# A minibinder for ribosomal protein uS8c

The target was small ribosomal subunit protein uS8c from Chlorokybus atmophyticus.

Target sequence: MVNDTVADMITRIRNANLVRQTNVQVIASNTTNSIASILKDEGFVEKIQTIETDSGLSSLLITLKYQGKRRKPYITALKRISKPGLRVYANSREIPRVLGGIGIAIISTSKGIMTDRRARHEKVGGEILCYVW

Starting binder sequence: GLEEEIDELLEPMADDKKQALKRKVKKKNQKKFIKKGRKLAKAVKDEKTSDKEFIKRLMEVQDVLSQ

A model of the two together, with the target as the first chain:
């Protein structure tokens, strides 16, 4: 049983990167779909495919990005921030830049799940789901 | 030199991101960046690092980049 699908997604991606796996499968939900889409648009992953499991539930098959002969993962760090027992919020002016903009924060707002850059532009705050760089 | 220490610190990053980050580090701040960056790198690797400690280390690096 998975109580925190975002934490599970992050753990699976991190583990896959450590062993240089090409693909990683995560549970599909509105939130994980949105996070995966942002990771793709921001250049951290190559592509996303929705698949059905044997149980009939949907999963995401994420194709990870690597660079060069050493196969360095494009995701260097992926840290879950807001958790069910300790939510972390920021208004639009308090959203931090991640490494001067090299990384991103993924934020759940009233206008949807988006990057810190988009949230500042749209002047919305929200719950900080994770940091990525 | 300091440039080589920064290269070692950022080695895990993809090359384009590494170069982009290096360009953001002002020469006067290189020693501070290395010091804070090493603490952040340790926090990222250590599974037992609290979220509070992680955010602190990230903000310290962000502060150096803003100076």
């Amino acid at each position: 049983m998975v109580n925190d699908t975002v934490a599970d997604m992050i753990t699976r991606i991190r583990n896959a990167n450590l062993v240089r796996q090409t693909n990683v499968q995560v549970i599909a939900s509105n939130t994980t779909n949105s996070i995966a889409s942002i990771l793709k648009d921001e250049g951290f992953v190559e592509k996303i495919q929705t698949i059905e499991t044997d149980s009939g539930l949907s999963s995401l098959l994420i194709t990870l990005k690597y660079q060069g002969k050493r196969r360095k993962p494009y995701i260097t760090a992926l840290k879950r921030i807001s958790k069910p027992g300790l939510r972390v919020y920021a208004n639009s002016r308090e959203i931090p830049r991640v490494l001067g903009g090299i990384g991103i924060a993924i934020i759940s707002t009233s206008k949807g799940i988006m990057t810190d850059r988009r949230a500042r532009h749209e002047k919305v705050g929200g719950e900080i789901l994770c940091y990525v760089w | 030199g300091l440039e080589e220490e920064i290269d070692e610190l950022l080695e895990p990053m993809a090359d384009d991101k590494k170069q982009a980050l290096k360009r953001k580090v002002k020469k006067k701040n290189q020693k501070k960046f290395i010091k804070k960056g090493r603490k952040l790198a340790k926090a990222v690797k250590d599974e037992k690092t609290s979220d509070k400690e992680f955010i602190k280390r990230l903000m310290e690096v962000q502060d150096v980049l803003s100076q």

All structures and binding effects here were predicted rather than measured, and experiments might show otherwise.

## Helix 4 and the target backbone

The predicted effect of L58Q on binding, judged against the starting design, was an improvement. In the binder's helix 4, Leu58 had rested against target Leu99, Tyr131 and Trp133. Glutamine kept the aromatic contacts, exchanged Leu99 for Val98 and hydrogen-bonded to the backbone of target Arg97. Its amide probably satisfied a polar group that leucine could not. The mutation was kept.

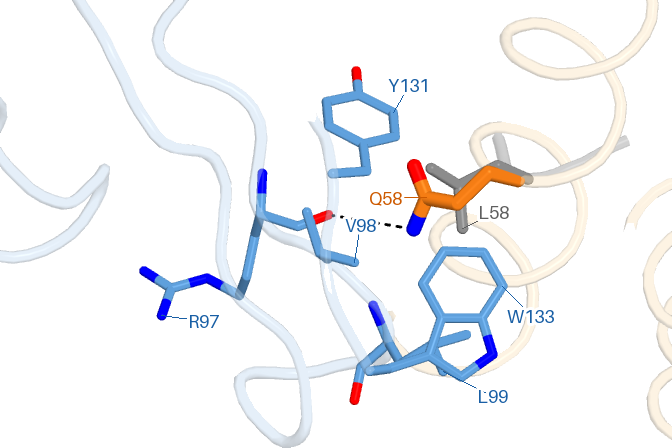
L58Q beside target Arg97, Val98, Tyr131 and Trp133, with the old side chain gray, the new one orange and target residues blue. In every panel, a dashed line is a polar contact in that particular model; the description keeps to bonds found in a majority of the models.

The modelled interaction of the Q30R and D51S variant gained strength over the best design so far. Binder position 30, in helix 3, made no lasting target contact before or after. In helix 4, Ser51 replaced the aspartate's salt bridges to target Lys79 and Lys83 with packing against Ile81 and a hydrogen bond to its backbone, while binder Ile55 reached target Tyr131. This suggested a closer fit, though neither mutation was tested alone. Both were carried forward.

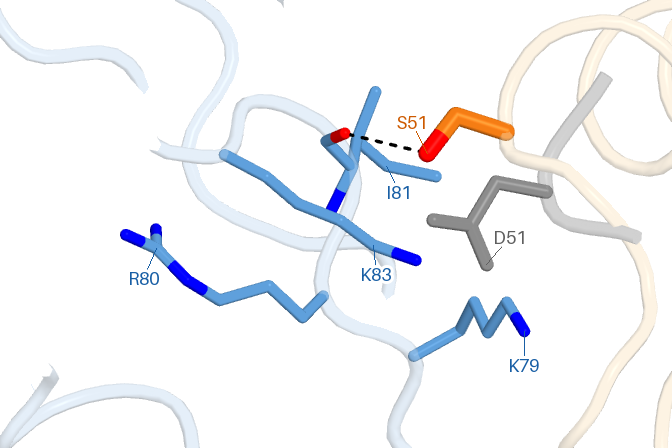
D51S beside target Lys79, Ile81 and Lys83.

The predicted affinity of the S51Y variant came out far behind the best design so far. Tyrosine only grazed target Ile81 and lost the backbone hydrogen bond, and binder Ile55 left target Tyr131. The ring was probably too bulky for the close approach that serine allowed, and Ser51 stayed.

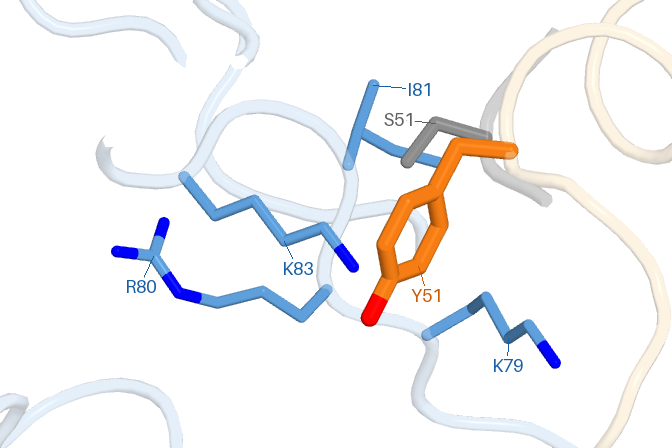
S51Y beside target Lys79, Ile81 and Lys83.

## The first loop and the surrounding helices

The binder carrying M13S and A20V was predicted to underperform the best design so far by a wide margin. Its loop residue Met13 had lain against target Thr76, while Ala20 in helix 2 had skimmed target Ile102. The variant could not be placed reliably and was dropped. Lost methionine packing and crowding by valine were both possible causes.

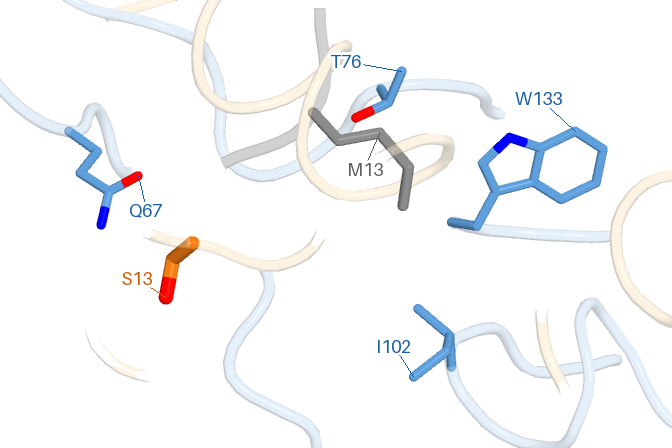
M13S, laid onto the earlier pose, near target Thr76 and Ile102.

For E11V with D16Y, the computed call was far worse. Glu11 in binder helix 1 had formed salt bridges with target Arg70 and Lys72 and a backbone hydrogen bond with Lys72. Asp16 in helix 2 had only brushed target Gln67 and Tyr74. Removing negative charge near a basic loop may have hurt, but no dependable structure emerged, and the pair was discarded.

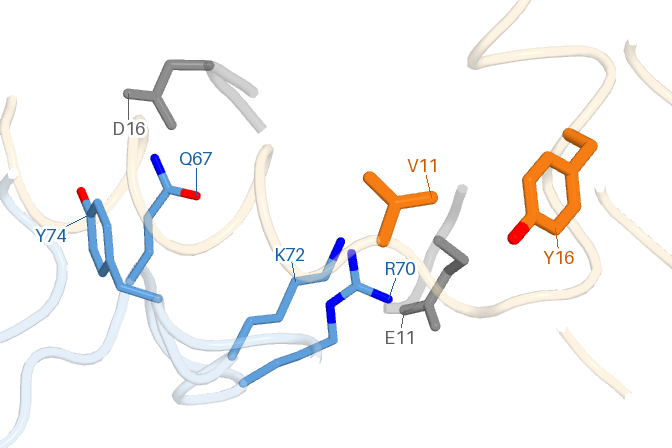
E11V and D16Y, laid onto the earlier pose, near target Gln67, Arg70, Lys72 and Tyr74.

What P12Q did to predicted binding, relative to the best design so far, was reduce it sharply. The binder's loop proline had lightly touched target Lys72, Pro73 and Thr76, and glutamine retained only faint contact with Thr76. Such marginal contacts hardly explained the loss. Proline, which was kept, may have held the loop in shape.

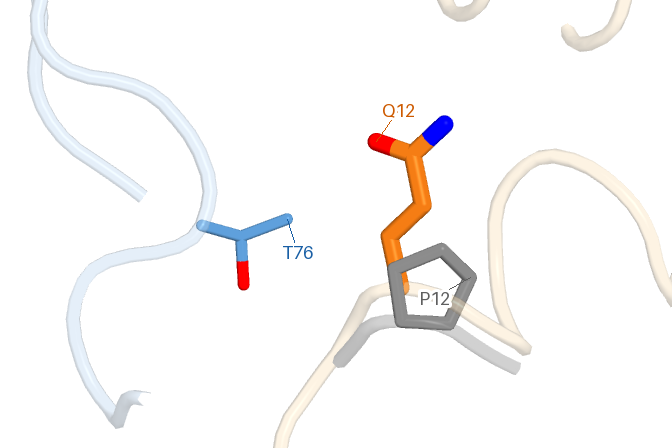
P12Q beside target Thr76.

The effect of M13L with K17F on computed binding was about neutral. Binder Leu13 still met target Thr76. In helix 2, Phe17 preserved the lysine's packing against target Phe44 and Ile102 but lacked its hydrogen bond to the Tyr74 backbone. Binder Pro12 gained a backbone hydrogen bond to target Thr76, while binder Leu21 and Ile55 left target Leu99 and Tyr131, respectively. Gains and losses apparently balanced, and neither mutation was adopted.

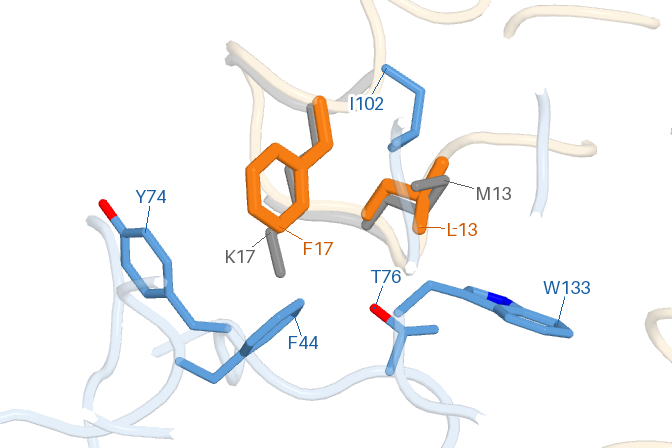
K17F and M13L among target Phe44, Tyr74, Thr76 and Ile102.

With S51L and Q62W, the modelled interaction lost much of its strength against the best design so far. Both mutations removed helix 4 side chains that had bonded to the target backbone, Ser51 at Ile81 and Gln62 at Leu99 and Gly100. Larger, more hydrophobic replacements probably could not reproduce those bonds, although the variant's position was uncertain. It was set aside.

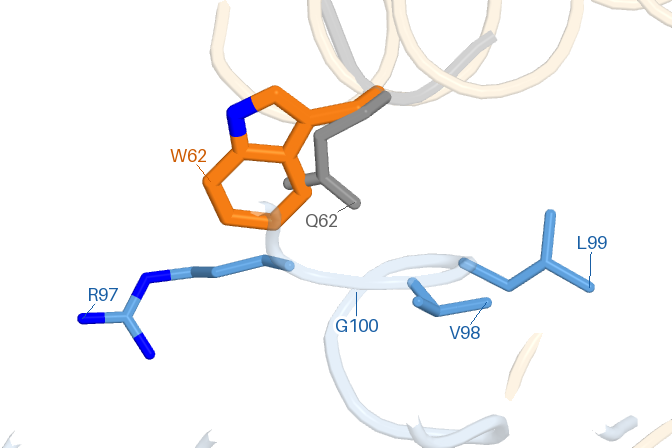
Q62W, laid onto the earlier pose, near target Arg97, Leu99 and Gly100.

In the next step, the expected affinity of the A14P variant came out roughly even with the best design so far. Proline lay against target Tyr74 as the loop alanine had, while binder Lys17 lost contact with target Phe44. The loop seemed to tolerate the stiffer residue, but the mutation was not adopted at this step.

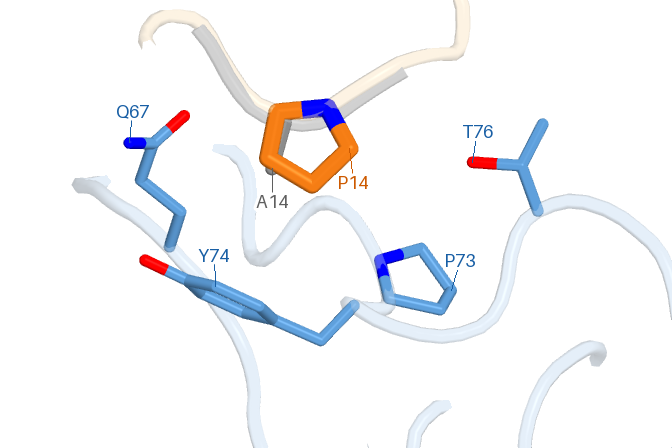
A14P beside target Pro73 and Tyr74.

## The aromatic patch and the basic loop

The binder carrying L40E and F54W was predicted to fall far short of the best design so far. Leu40 in helix 3 had contacted target Trp133, and Phe54 in helix 4 had nestled among target Lys79, Ile81, Tyr131 and Trp133. Either a charge or a larger ring could have disrupted this largely nonpolar patch. No trustworthy complex was obtained, and both mutations were dropped.

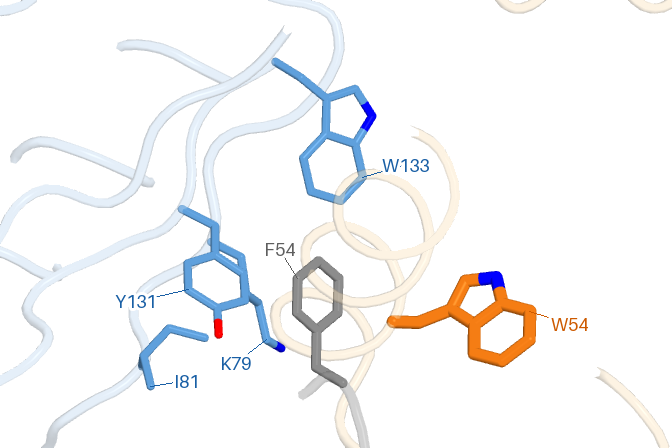
F54W, laid onto the earlier pose, among target Lys79, Ile81, Tyr131 and Trp133.

For E11W, the predicted verdict was far worse. The binding arrangement was unresolved, but tryptophan could not have replaced the glutamate's salt bridges to target Arg70 and Lys72. This single mutation strengthened the inference that the basic loop favored an acidic partner. Binder Glu11 remained.

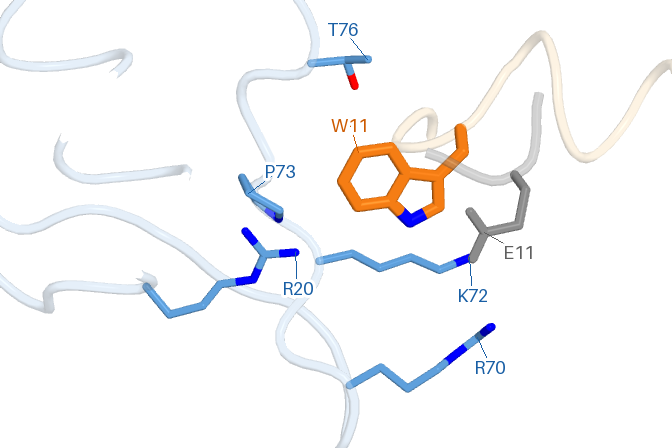
E11W, laid onto the earlier pose, near target Arg70 and Lys72.

What D15Y did to modelled binding was weaken it greatly. At the start of binder helix 2, tyrosine kept the backbone hydrogen bond to target Gln67 but lost the aspartate's packing there and its salt bridge to Lys72. Distant helix 4 also lost contacts with target Ile81, Trp133 and the Leu99 backbone. Charge pairing again seemed important, and Asp15 was retained.

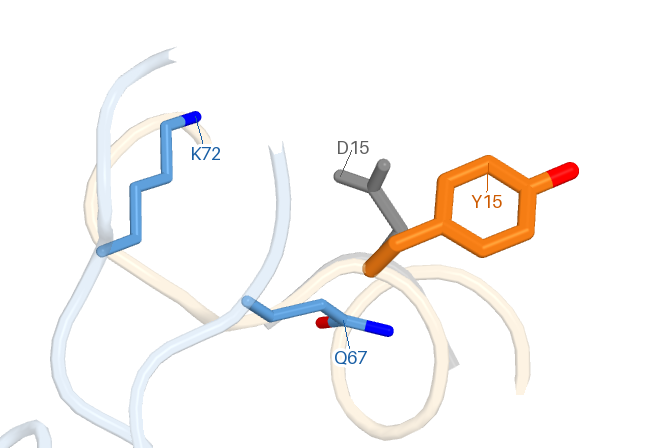
D15Y beside target Gln67 and Lys72.

The predicted effect of K17W, judged against the best design so far, was essentially neutral. Tryptophan still covered target Phe44 and Ile102, and leaned on Tyr74 instead of bonding to its backbone. Target Gln67 gained packing from binder Ala14 and hydrogen bonding from Asp16, but lost packing from Asp15. Position 17 appeared to accept a large ring without profiting, so lysine stayed.

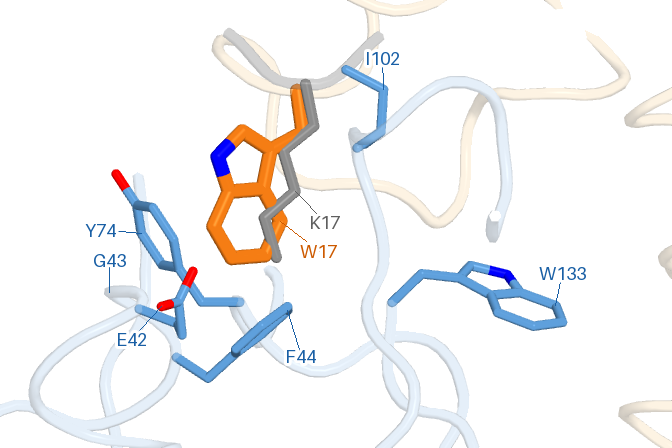
K17W among target Phe44, Tyr74 and Ile102.

The computed interaction of the A20H and F54V variant was much weaker than that of the best design so far. Histidine added bulk near target Ile102, while valine removed the ring that had met target Tyr131 and Trp133. The variant had no reliable placement, and the two effects could not be separated. Neither mutation was kept.

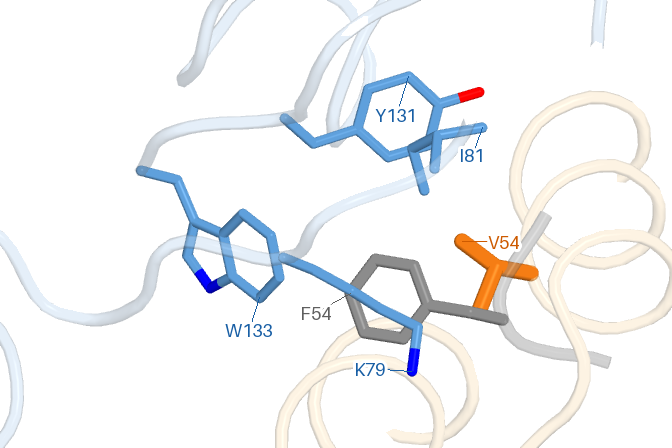
F54V among target Lys79, Ile81, Tyr131 and Trp133.

The predicted affinity of the F54E variant came out far behind the best design so far. No convincing bound structure was found, and the mutation was rejected. Even with target Lys79 nearby, a carboxylate was probably a poor substitute for phenylalanine against Ile81, Tyr131 and Trp133.

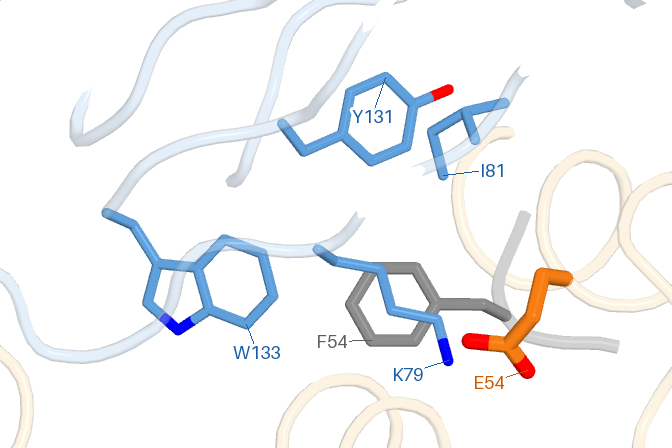
F54E among target Lys79, Ile81, Tyr131 and Trp133.

## Nonpolar contacts around the aromatic patch

The binder carrying A14P and K52L was predicted to outperform the best design so far. In helix 4, Lys52 had lacked a stable partner, whereas leucine reached target Leu86. Binder Pro14 stayed against target Tyr74, though binder Lys17 and Leu21 left target Phe44 and Leu99, respectively. Because A14P alone had been neutral, the new hydrophobic contact was the likelier source of the gain, perhaps helped by proline. Both mutations were carried forward.

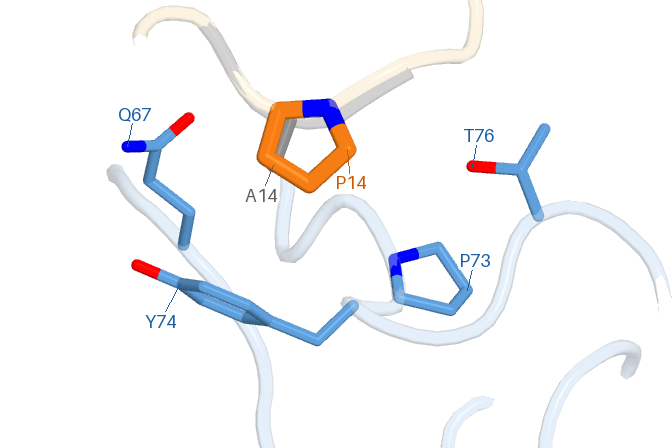
A14P near target Gln67, Pro73, Tyr74 and Thr76.

For V44M with V61I, the computed call was worse. In binder helix 3, Met44 added target Thr76 to the valine's contacts with Ala77 and Trp133. In helix 4, Ile61 still met target Leu99, but neighboring Gln62 lost its hydrogen bond to the Leu99 backbone. The extra bulk may have disturbed that fit, and both valines stayed.

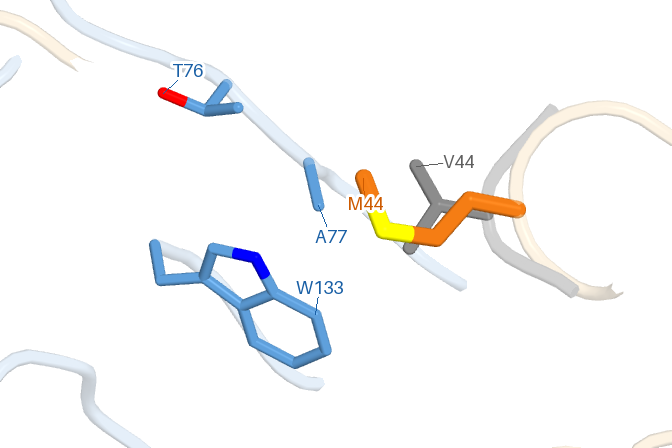
V44M beside target Thr76, Ala77 and Trp133.

What K36A and I55V did to predicted binding was essentially nothing. Binder position 36, in helix 3, had no persistent target contact in either form. Val55 in helix 4 held target Ile81 and Tyr131 but no longer reached Val88, suggesting that this contact was dispensable. The pair was not adopted.

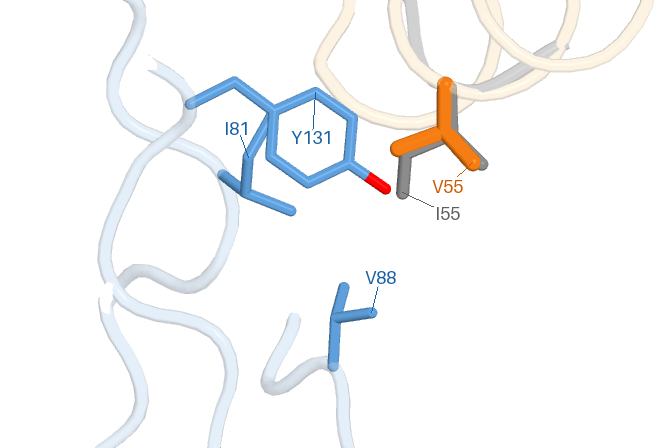
I55V beside target Ile81, Val88 and Tyr131.

The predicted effect of K17R with L40M, judged against the best design so far, was a reduction in binding. Both residues kept their predecessors' contacts, with binder Arg17 adding target Phe44, and binder Met40 and Leu21 reaching target Leu99. However, binder Val44 left target Ala77, binder Gln58 left target Trp133, and binder Thr49 lost a backbone hydrogen bond to target Lys79. The longer side chains may have shifted the binder, and neither was kept.

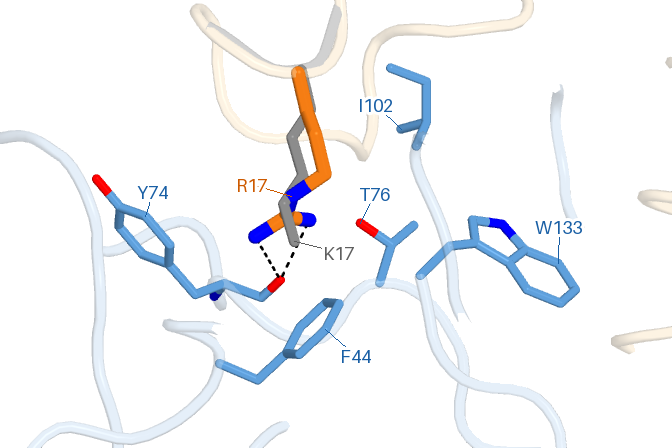
K17R among target Phe44, Tyr74 and Ile102.

## The whole interface

The best design overall carried A14P, Q30R, D51S, K52L and L58Q, and was predicted to bind far better than the start, with a confidently modelled interface.

Final binder sequence: GLEEEIDELLEPMPDDKKQALKRKVKKKNRKKFIKKGRKLAKAVKDEKTSSLEFIKRQMEVQDVLSQ

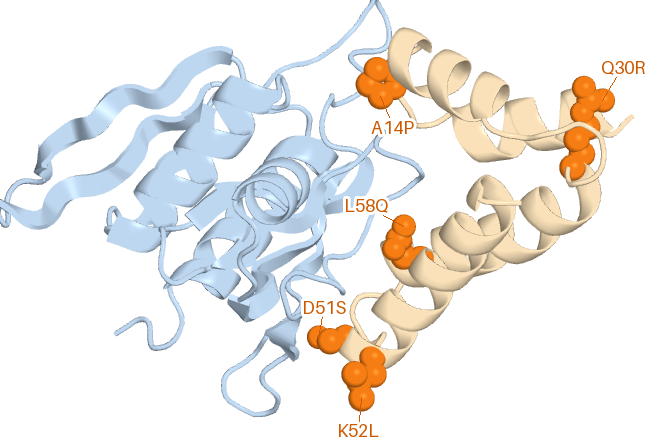
The final complex, with the target pale blue, the binder pale orange and side chains that differ from the start as orange spheres.

The predictions favored a binder with a nonpolar center: Leu40, Val44 and Phe54 against target Trp133, a branched aliphatic residue at 55 against target Ile81 and Tyr131, and Leu52 against target Leu86. They also favored neutral polar side chains that bonded to the target backbone, with a small serine at binder position 51 and glutamines at 58 and 62. Acidic binder residues at 11 and 15 suited target Lys72, and proline suited position 12.

Binder position 14 tolerated alanine or proline, and position 17 accepted aromatic rings without benefit. The predictions disfavored replacing either acid with an aromatic residue, putting a bulky residue at 51 or placing an acid at 54. Less certainly, since the mutations came in pairs, they disfavored resizing Phe54 or lengthening side chains that already fitted against target Trp133 and Leu99.